Target, a bacterial cytoplasmic protein or one domain of it: MIVGVARAELSLPGARGLKDKRRLVKSLVERAQHRFRVSAAEIDHHDTWRRAAVGFACVSTSTRHAHEILSEIAGFVERQDEIVLMDFQVEIR

Starting antibody Fv, heavy and light variable domains: VH: EVKLEESGGGLVQPGGSMKLSCVASGIKFNNHWMSWVRQSPEKGLEWVAEIKPRFLSYATHYAASVKGRFTISRDDSKSSVYLQMNNLRPEDTGIYYCTTGNFTLKLLAYWGQGTSLTVSS VL: DIVLTQSPASLAVSLGQRATISCRASESLKYKKLSILNWFQQRPGQPPKLLIYAADNLQSGVPARFSGSGSGTDFSLNIHPMEEDDTAMYFCQQSKTDDITFGGGTKLEIK

Modelled complex:
């Protein structure tokens, strides 16, 4: 069993407050879960309205497939107009 | 503490070849994209090449001035990045720095001390 | 390629005074409400050191006397108060495109 995990560091330069940031992050998490069938949650920077960290986890039978899923997630996050992907750290467990 | 340590520079004749190495420590190397940047008095700082981490298929990108002559590669088991330079020209002369940082903003946050390359007859 | 034009090429500033260095891009550096323009310091015999990223964000460990401003095509680096250790070359750099480019540099020294 292969578990692929990722930590995405996000900047939200247009967020107008903590409520607005949480709405943007929640939408991102829910859309990623639906599209990629992965576990996802905001995992850090909860009280900072211009930053967020989101964790992702997927189960696979191969390292190659886990990397492909995580690569697609990174691309999905990159395409979000209101969110800047600052860093994306991957680990295979 | 992040450390990047370049090696392999020296004197080479035009048309010759040279391979540069950079060993990294203090980072999770397999998650970092790596770059080479060179510096000369005549052209200043000039980005040369980059290589992305494994989960992005080790994709590469080159400056137009070196494309077809230089090849960037990496060995994640040795925390190392390499620059194979073929058909060297006098204008390739300079100090070559290994760099890394935030891959989305392509920040060059960490730099080595550099290795000197001289291409001269 | 995006051309970055720095001015002045050389600047002498009295200790304790303000130094201002300008960088102009040949096209907008905007990306998702950020401007992807960075500032580097290079002391003699040393590699470049990142000071400011995305126009106005101070890199960790950089003194607060350094600040950046500007957006789109016009950017400035400010140093106040000027200290002896700030004698160096300063470069702007854009990474909005995959073809990263640098400004020509500004030599800053104590008057």
């Amino acid at each position: 069993m292969i578990v692929g995990v990722a930590r995405a560091e996000l900047s939200l330069p247009g967020a107008r407050g903590l409520k607005d940031k949480r709405r943007l992050v929640k939408s991102l998490v829910e859309r990623a879960q639906h599209r990629f069938r992965v576990s996802a949650a905001e995992i850090d920077h909860h009280d900072t309205w211009r930053r967020a960290a989101v964790g992702f986890a997927c189960v696979s039978t191969s390292t190659r497939h886990a990397h492909e899923i995580l690569s697609e997630i990174a691309g999905f996050v990159e395409r979000q107009d209101e969110i800047v992907l600052m860093d994306f750290q991957v680990e295979i467990r | 503490e992040v450390k990047l340590e370049e090696s392999g520079g020296g004197l080479v004749q035009p048309g010759g070849s040279m391979k540069l190495s950079c060993v990294a420590s203090g980072i999770k190397f397999n998650n970092h994209w790596m770059s080479w940047v060179r510096q000369s008095p005549e052209k200043g700082l000039e980005w040369v090449a980059e290589i992305k981490p494994r989960f992005l298929s080790y994709a590469t990108h080159y400056a137009a001035s070196v494309k077809g002559r230089f090849t960037i590669s990496r060995d994640d088991s040795k925390s190392s990045v390499y620059l194979q330079m073929n058909n060297l020209r006098p204008e390739d002369t300079g100090i070559y720095y290994c760099t890394t940082g935030n891959f989305t903003l392509k920040l060059l946050a960490y730099w080595g001390q550099g290795t000197s390359l001289t291409v001269s007859s | 390629d995006i051309v970055l034009t720095q001015s002045p090429a050389s600047l002498a500033v009295s200790l304790g005074q303000r130094a201002t260095i300008s960088c102009r891009a040949s096209e907008s550096l905007k990306y998702k409400k950020l401007s992807i323009l960075n500032w580097f310091q290079q002391r003699p015999g040393q590699p470049p050191k990142l000071l400011i990223y995305a126009a106005d964000n101070l890199q960790s460990g950089v003194p607060a006397r350094f600040s950046g401003s500007g957006s789109g095509t016009d950017f400035s680096l400010n140093i106040h108060p000027m200290e002896e250790d700030d004698t160096a070359m300063y470069f702007c750099q854009q990474s909005k495109t995959d073809d990263i480019t640098f400004g020509g540099g500004t030599k800053l020294e104590i008057k």

The site combines helical residues between T63 and R79, a strand from V84 to E91, and loop residues P13, G14, Q80, D81 and I83. Binder residues carry the prefix H: (heavy) or L: (light), while target residues have none. Numbering runs sequentially along each chain, not by an antibody scheme. All structures and binding effects here are computed, not measured. Each trial modifies the baseline, the best design so far.

Problem: In CDR-H1, H:N31 rests on Q89 and V90 and hydrogen-bonds to the V90 backbone. In CDR-H2, H:R54 lies against H67. Does H:N31R/H:R54H strengthen predicted binding?

Solution: No, predicted binding weakens sharply. H:R31 keeps the backbone bond and adds a salt bridge to E91, but no longer packs on V90. H:H54 still meets H67. An exposed salt bridge may be poor compensation for a close fit, though neither replacement is tested alone.

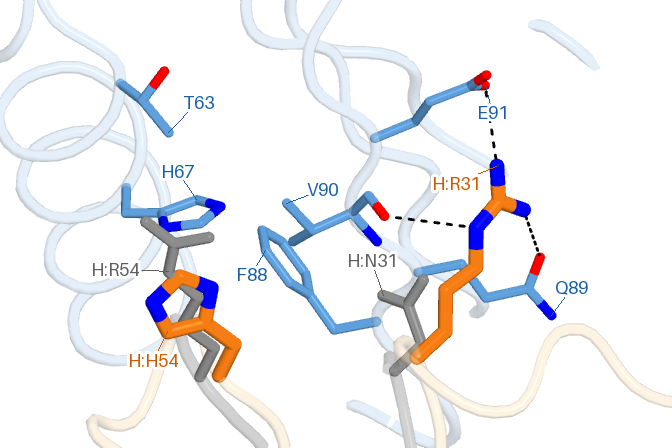
H:N31R and H:R54H near H67, Q89, V90 and E91, with old side chains gray, new ones orange and target residues blue. Dashes in these pictures mark polar contacts in a single prediction; the text follows the consensus of the predictions, so the two can differ.

Problem: H:R54 touches H67, while L:I100 in CDR-L3 has no steady target contact. Could H:R54E/L:I100L give a tighter modelled hold?

Solution: No, the modelled hold stays similar, and the baseline stands. H:E54 still packs on H67 and L:L100 stays clear of the target, while L:L34 loses P13. The H67 contact seems to tolerate either charge.

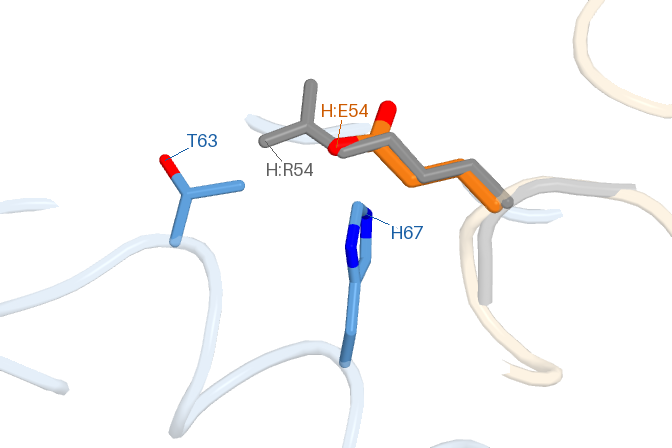
H:R54E beside T63 and H67.

Problem: H:F103 in CDR-H3 packs on D87 and F88, and H:R54 on H67. H:N30 and L:D99 make no steady contact. Is H:N30Y/H:R54E/H:F103H/L:D99P predicted to be a poorer binder?

Solution: No, it is a better binder in the prediction, and all four replacements enter the baseline. H:H103 keeps F88, H:E54 keeps H67, H:Y30 grazes V90 and E91, and L:P99 remains off the target. H:N31 gains a hydrogen bond to Q89, which may help, but no single replacement can take the credit.

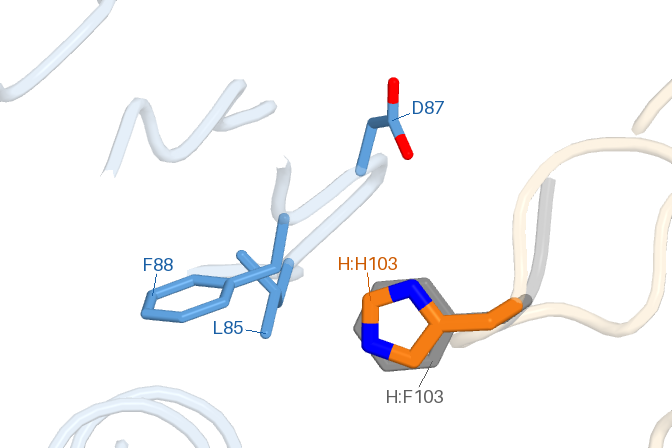
H:F103H with L85, D87 and F88.

Problem: In CDR-L1, L:Y31 now leans on V84, and L:K33 on P13 and G14. If only predicted improvements are worth making, does L:Y31N/L:K33S qualify?

Solution: It doesn't; predicted binding goes down. L:N31 has no lasting contact, and L:S33 reaches only P13. The shorter side chains probably leave this nonpolar patch less covered.

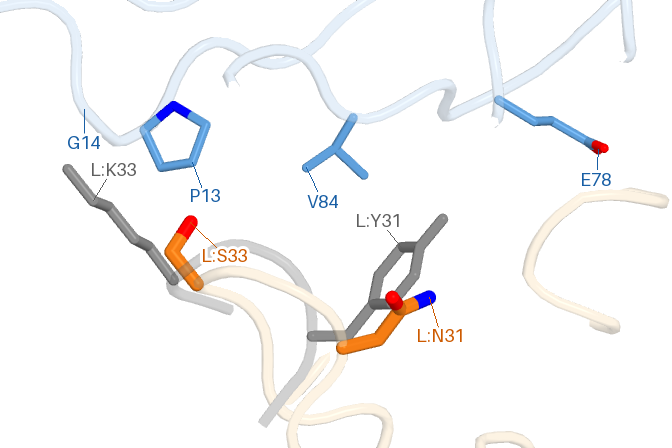
L:K33S and L:Y31N near P13, G14, E78 and V84.

Problem: H:E54 meets H67, and H:L105 in CDR-H3 covers V84 and M86. Should we expect H:E54R/H:L105V to boost binding?

Solution: No, expect a decline. H:R54 retains H67, but H:V105 touches only M86. Since the charge at H:54 seemed to matter little earlier, valine's shorter reach is the likelier cause.

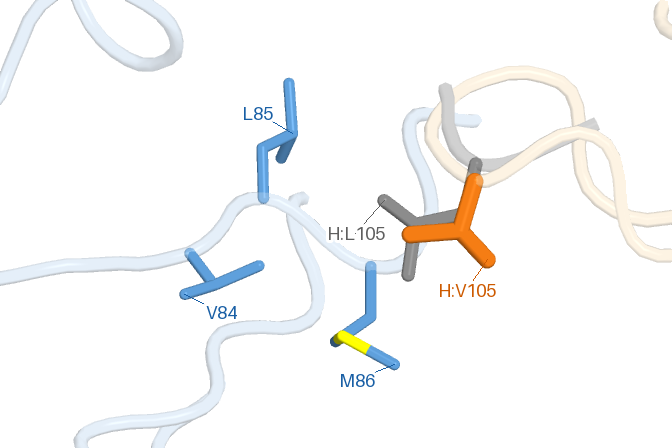
H:L105V beside V84, L85 and M86.

Problem: H:Y30 grazes V90 and E91, H:E54 meets H67, H:L105 covers V84 and M86, and L:L34 packs on P13 and V84. What does H:Y30I/H:E54Y/H:L105G/L:L34Q do to predicted affinity?

Solution: It greatly reduces predicted affinity. H:I30 and H:G105 make no steady contact, and L:Q34 keeps only P13. H:Y54 stays on H67, and L:Y31 gains a hydrogen bond to E78. Removing both leucines plausibly strips hydrophobic cover from V84 and M86.

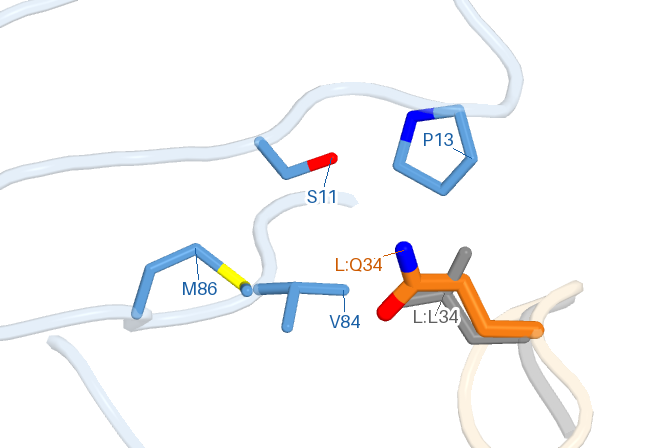
L:L34Q among S11, P13, V84 and M86.

Problem: With H:E54 on H67 and H:L105 on V84 and M86, does H:E54S/H:L105H bring stronger computed binding?

Solution: No, computed binding weakens. H:S54 only brushes H67, and H:H105 has no steady partner. A polar ring probably suits the greasy patch less than leucine does, though the serine may also contribute.

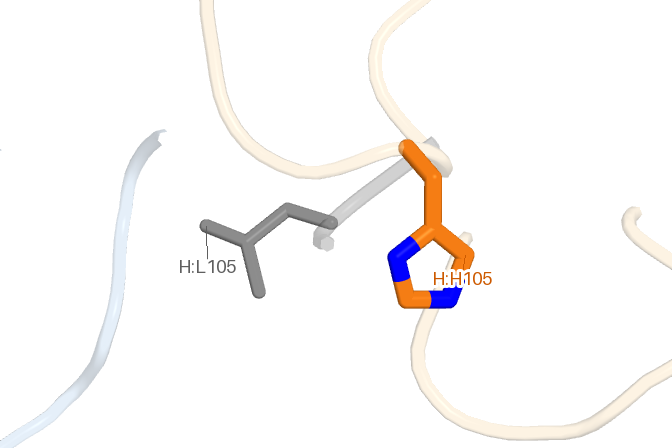
H:L105H, with the old binder laid onto the new pose and no target residue near enough to draw.

Problem: H:N31 bonds to Q89 and V90, H:T104 bonds to the backbone of L85 and M86, and H:L105 covers V84 and M86. L:K32 hydrogen-bonds to the backbone of E78, Q80 and I83. Could H:N31L/H:T104D/H:L105R/L:K32H tighten the modelled hold?

Solution: No, the modelled hold is far looser. The variant finds no reliable placement on the target, so its contacts cannot be read. Lysine's flexible, charged tip suits a cluster of backbone carbonyls, and histidine is unlikely to reproduce that, but any of these replacements could be responsible.

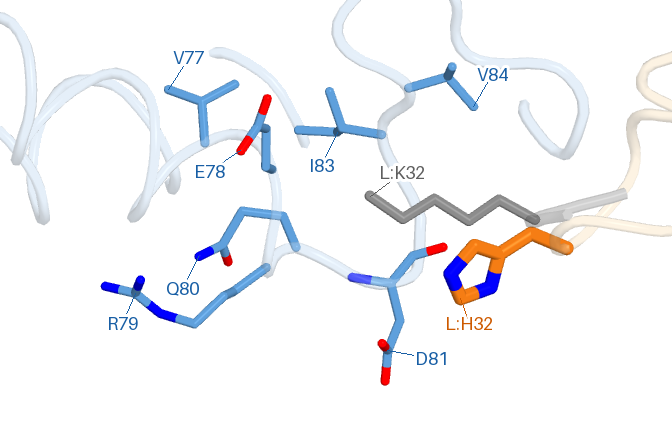
L:K32H near E78, Q80, D81, I83 and V84, with the variant laid onto the earlier design's pose.

Problem: H:F55 in CDR-H2 nestles among H67, S71, F88 and V90, while H:L105 covers V84 and M86. Is H:F55L/H:L105M a poorer binder in the model?

Solution: Yes, a much poorer one in the model. H:L55 trades H67 for L70 while keeping its other neighbours, and H:M105 loses V84. Both remain hydrophobic, so shape seems to matter, perhaps including a flat ring between helix and strand.

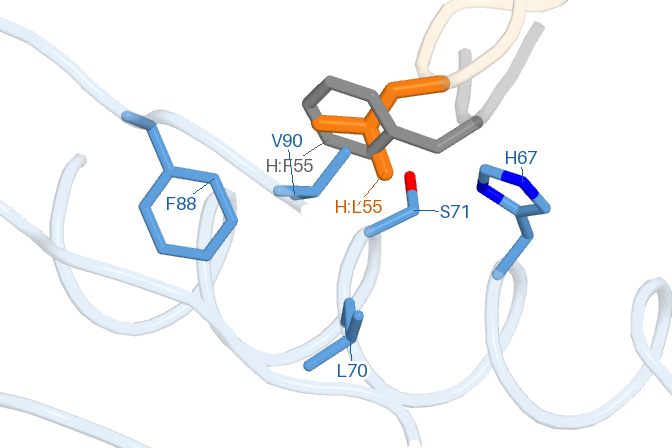
H:F55L among H67, L70, S71, F88 and V90.

Problem: H:N102 in CDR-H3 bonds to the M86 backbone, and framework residue L:Y53 skims M86. H:L105 covers V84 and M86, and L:K33 covers P13 and G14. Does H:N102P/H:L105H/L:K33N/L:Y53W qualify as a predicted improvement?

Solution: It doesn't; predicted binding falls. H:P102, unable to donate a hydrogen bond, packs on D87 instead. H:H105 keeps only M86, and L:N33 only P13. L:W53 settles on M86 and H:H103 gains a backbone bond to D87, but these apparently fail to offset the losses.

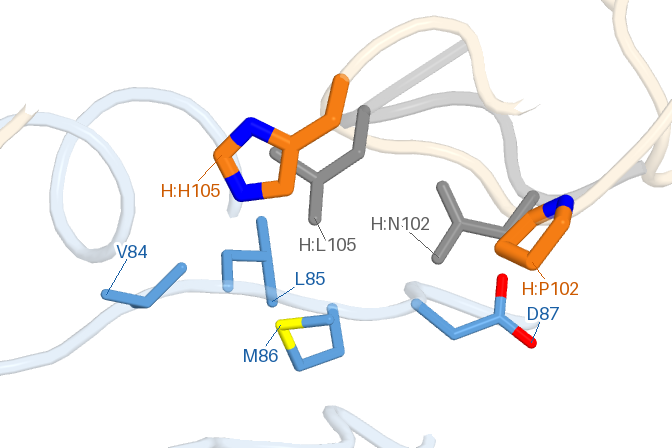
H:L105H and H:N102P along V84, L85, M86 and D87.

Problem: H:T104 packs on L85 and bonds to the backbone of L85 and M86, while L:L34 sits on P13 and V84. Should we expect H:T104G/L:L34I to boost binding?

Solution: Yes, a boost is likely, and both replacements join the baseline. L:I34 keeps the same partners, while H:G104 only skims L85, M86 and D87. Its neighbours gain hydrogen bonds: H:N102 to D87, and H:H103 to E78 and, backbone to backbone, to F88. Glycine may let the loop settle against the strand, although its effect cannot be separated from the isoleucine's.

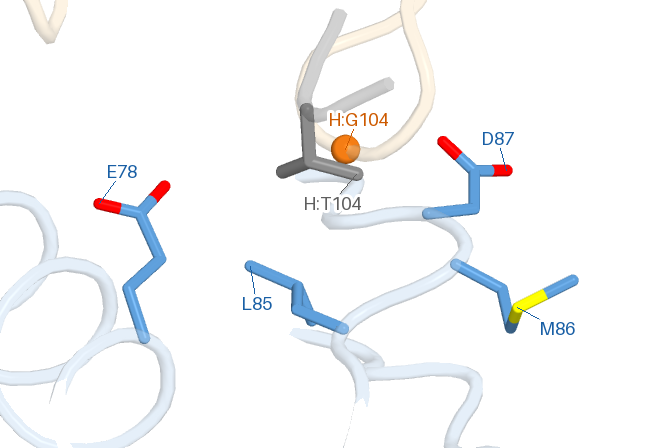
H:T104G near E78, L85, M86 and D87.

Problem: H:H103 bonds to E78 and F88, and H:E54 meets H67. H:G101 and L:K96 make no steady contact. What does H:E54Q/H:G101L/H:H103F/L:K96R do to predicted affinity?

Solution: It reduces predicted affinity. H:F103 packs on A74, L85 and F88 without histidine's hydrogen bonds, and H:N102 lets go of D87. H:Q54 keeps H67, L:Y53 packs on M86, and H:L101 and L:R96 stay off the target. The lost polar bonds are a plausible cause, though leucine might also distort the loop.

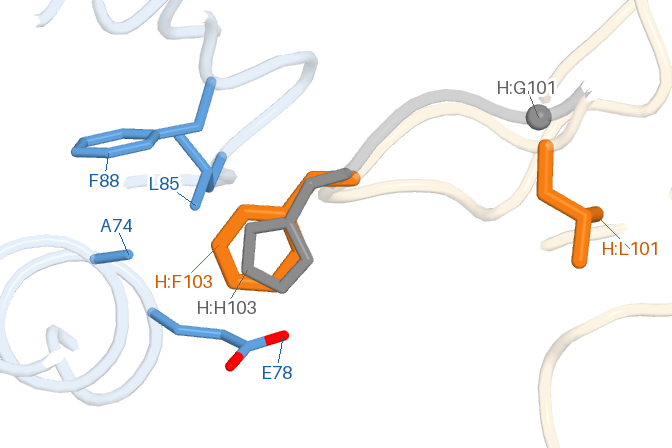
H:H103F and H:G101L near A74, E78, L85 and F88.

Problem: H:N102 bonds to D87 and the M86 backbone, while L:I100 has no steady partner. Does H:N102T/L:I100L strengthen predicted binding?

Solution: No; predicted binding roughly matches the baseline, which is kept. H:T102 gives up the M86 bond but retains the one to D87 and touches Q89, while L:Y31 packs on V84. L:L100 again stays clear. Another small hydrogen-bond donor seems adequate at H:102.

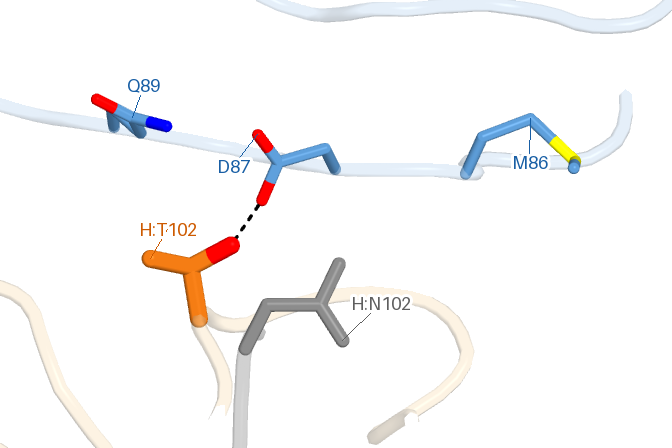
H:N102T beside M86, D87 and Q89.

Problem: H:Y30 grazes V90 and E91, and H:N31 bonds to Q89 and the V90 backbone. Could H:Y30F/H:N31A give a tighter modelled hold?

Solution: No, the modelled hold is much looser. H:F30 packs on E91, but H:A31 merely brushes V90, and H:N102 loses its D87 bond. Alanine's methyl group cannot hydrogen-bond, so the missing amide is the likelier explanation.

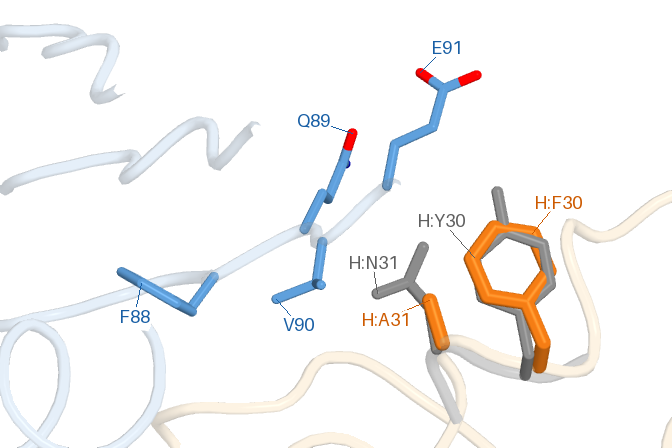
H:N31A and H:Y30F near F88, Q89, V90 and E91.

Problem: H:N31 bonds to Q89 and V90, H:E54 meets H67, and L:Y53 skims M86. H:F55 sits among H67, S71, F88 and V90. Is H:N31W/H:E54F/H:F55Y/L:Y53H predicted to be a poorer binder?

Solution: Yes, it is predicted to be far poorer. H:W31 takes over the former partners of H:F55, plus L70, leaving H:Y55 with only S71. H:F54 and H:Y30 touch H67, and L:H53 still skims M86. CDR-H3 loses its bonds to E78, D87 and F88, suggesting that the bulky rings push the binder out of register.

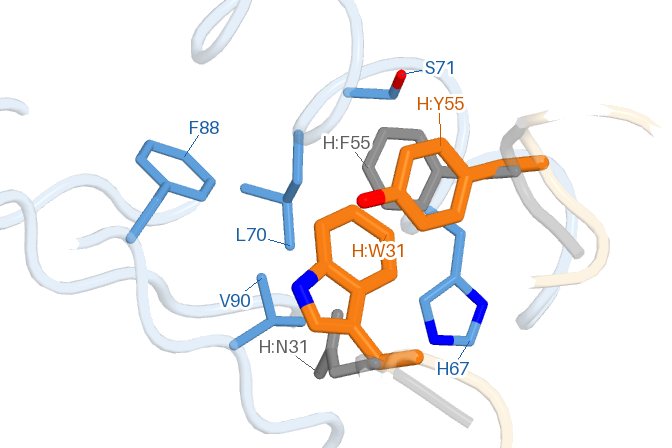
H:N31W and H:F55Y near H67, L70, S71, F88 and V90, with the old binder laid onto the new pose.

Problem: H:K28 has no steady contact, H:G104 skims L85 to D87, and L:I34 packs on P13 and V84. L:K32 bonds to the backbone of E78, Q80 and I83. Does H:K28Y/H:G104W/L:K32I/L:I34W qualify as a predicted improvement?

Solution: It doesn't; predicted binding drops steeply, and no dependable pose emerges. Isoleucine cannot supply lysine's hydrogen bonds and the tryptophans may crowd the strand, but without contacts these remain guesses.

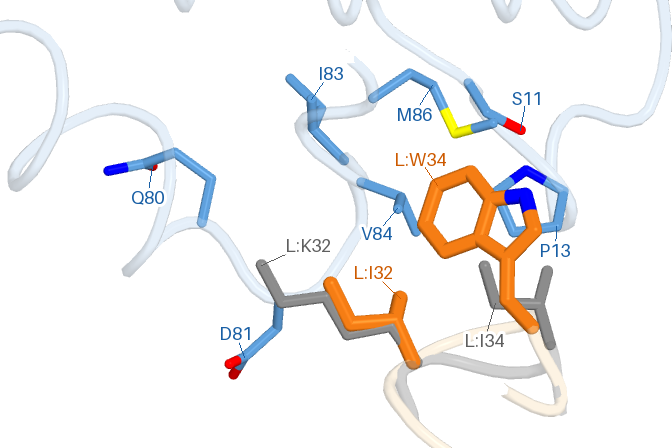
L:K32I and L:I34W near P13, Q80, D81, I83, V84 and M86, with the variant laid onto the earlier design's pose.

The best design overall carries H:N30Y/H:R54E/H:F103H/H:T104G/L:L34I/L:D99P. Its interface is confidently modelled, and it is predicted to bind better than the starting design.

Its sequence: VH: EVKLEESGGGLVQPGGSMKLSCVASGIKFYNHWMSWVRQSPEKGLEWVAEIKPEFLSYATHYAASVKGRFTISRDDSKSSVYLQMNNLRPEDTGIYYCTTGNHGLKLLAYWGQGTSLTVSS VL: DIVLTQSPASLAVSLGQRATISCRASESLKYKKISILNWFQQRPGQPPKLLIYAADNLQSGVPARFSGSGSGTDFSLNIHPMEEDDTAMYFCQQSKTDPITFGGGTKLEIK

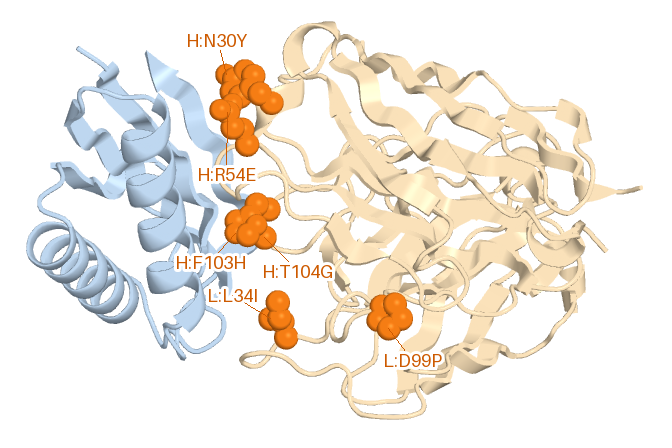
The final complex, with the target pale blue, the binder pale orange and side chains that differ from the start as orange spheres.

For this target, the predictions favor a binder that follows the V84 to V90 strand with well-placed hydrogen bonds and closely fitted hydrophobic groups. That means asparagine at H:31 for Q89 and V90, a small donor at H:102 for D87, and histidine at H:103 for E78 and F88, with glycine beside it at H:104. Lysine at L:32 suits the backbone of E78, Q80 and I83. The favored packing comes from phenylalanine at H:55 between helix and strand, leucine at H:105 on M86, and a branched hydrophobic residue at L:34 on P13 and V84. H:54 appears to accept either charge.

The predictions argue against replacing H:N31, H:F55, H:L105 or L:K32, shortening L:Y31 and L:K33 together, or adding very bulky rings along the strand. Because every trial combines replacements, these preferences are inferred from patterns across the variants.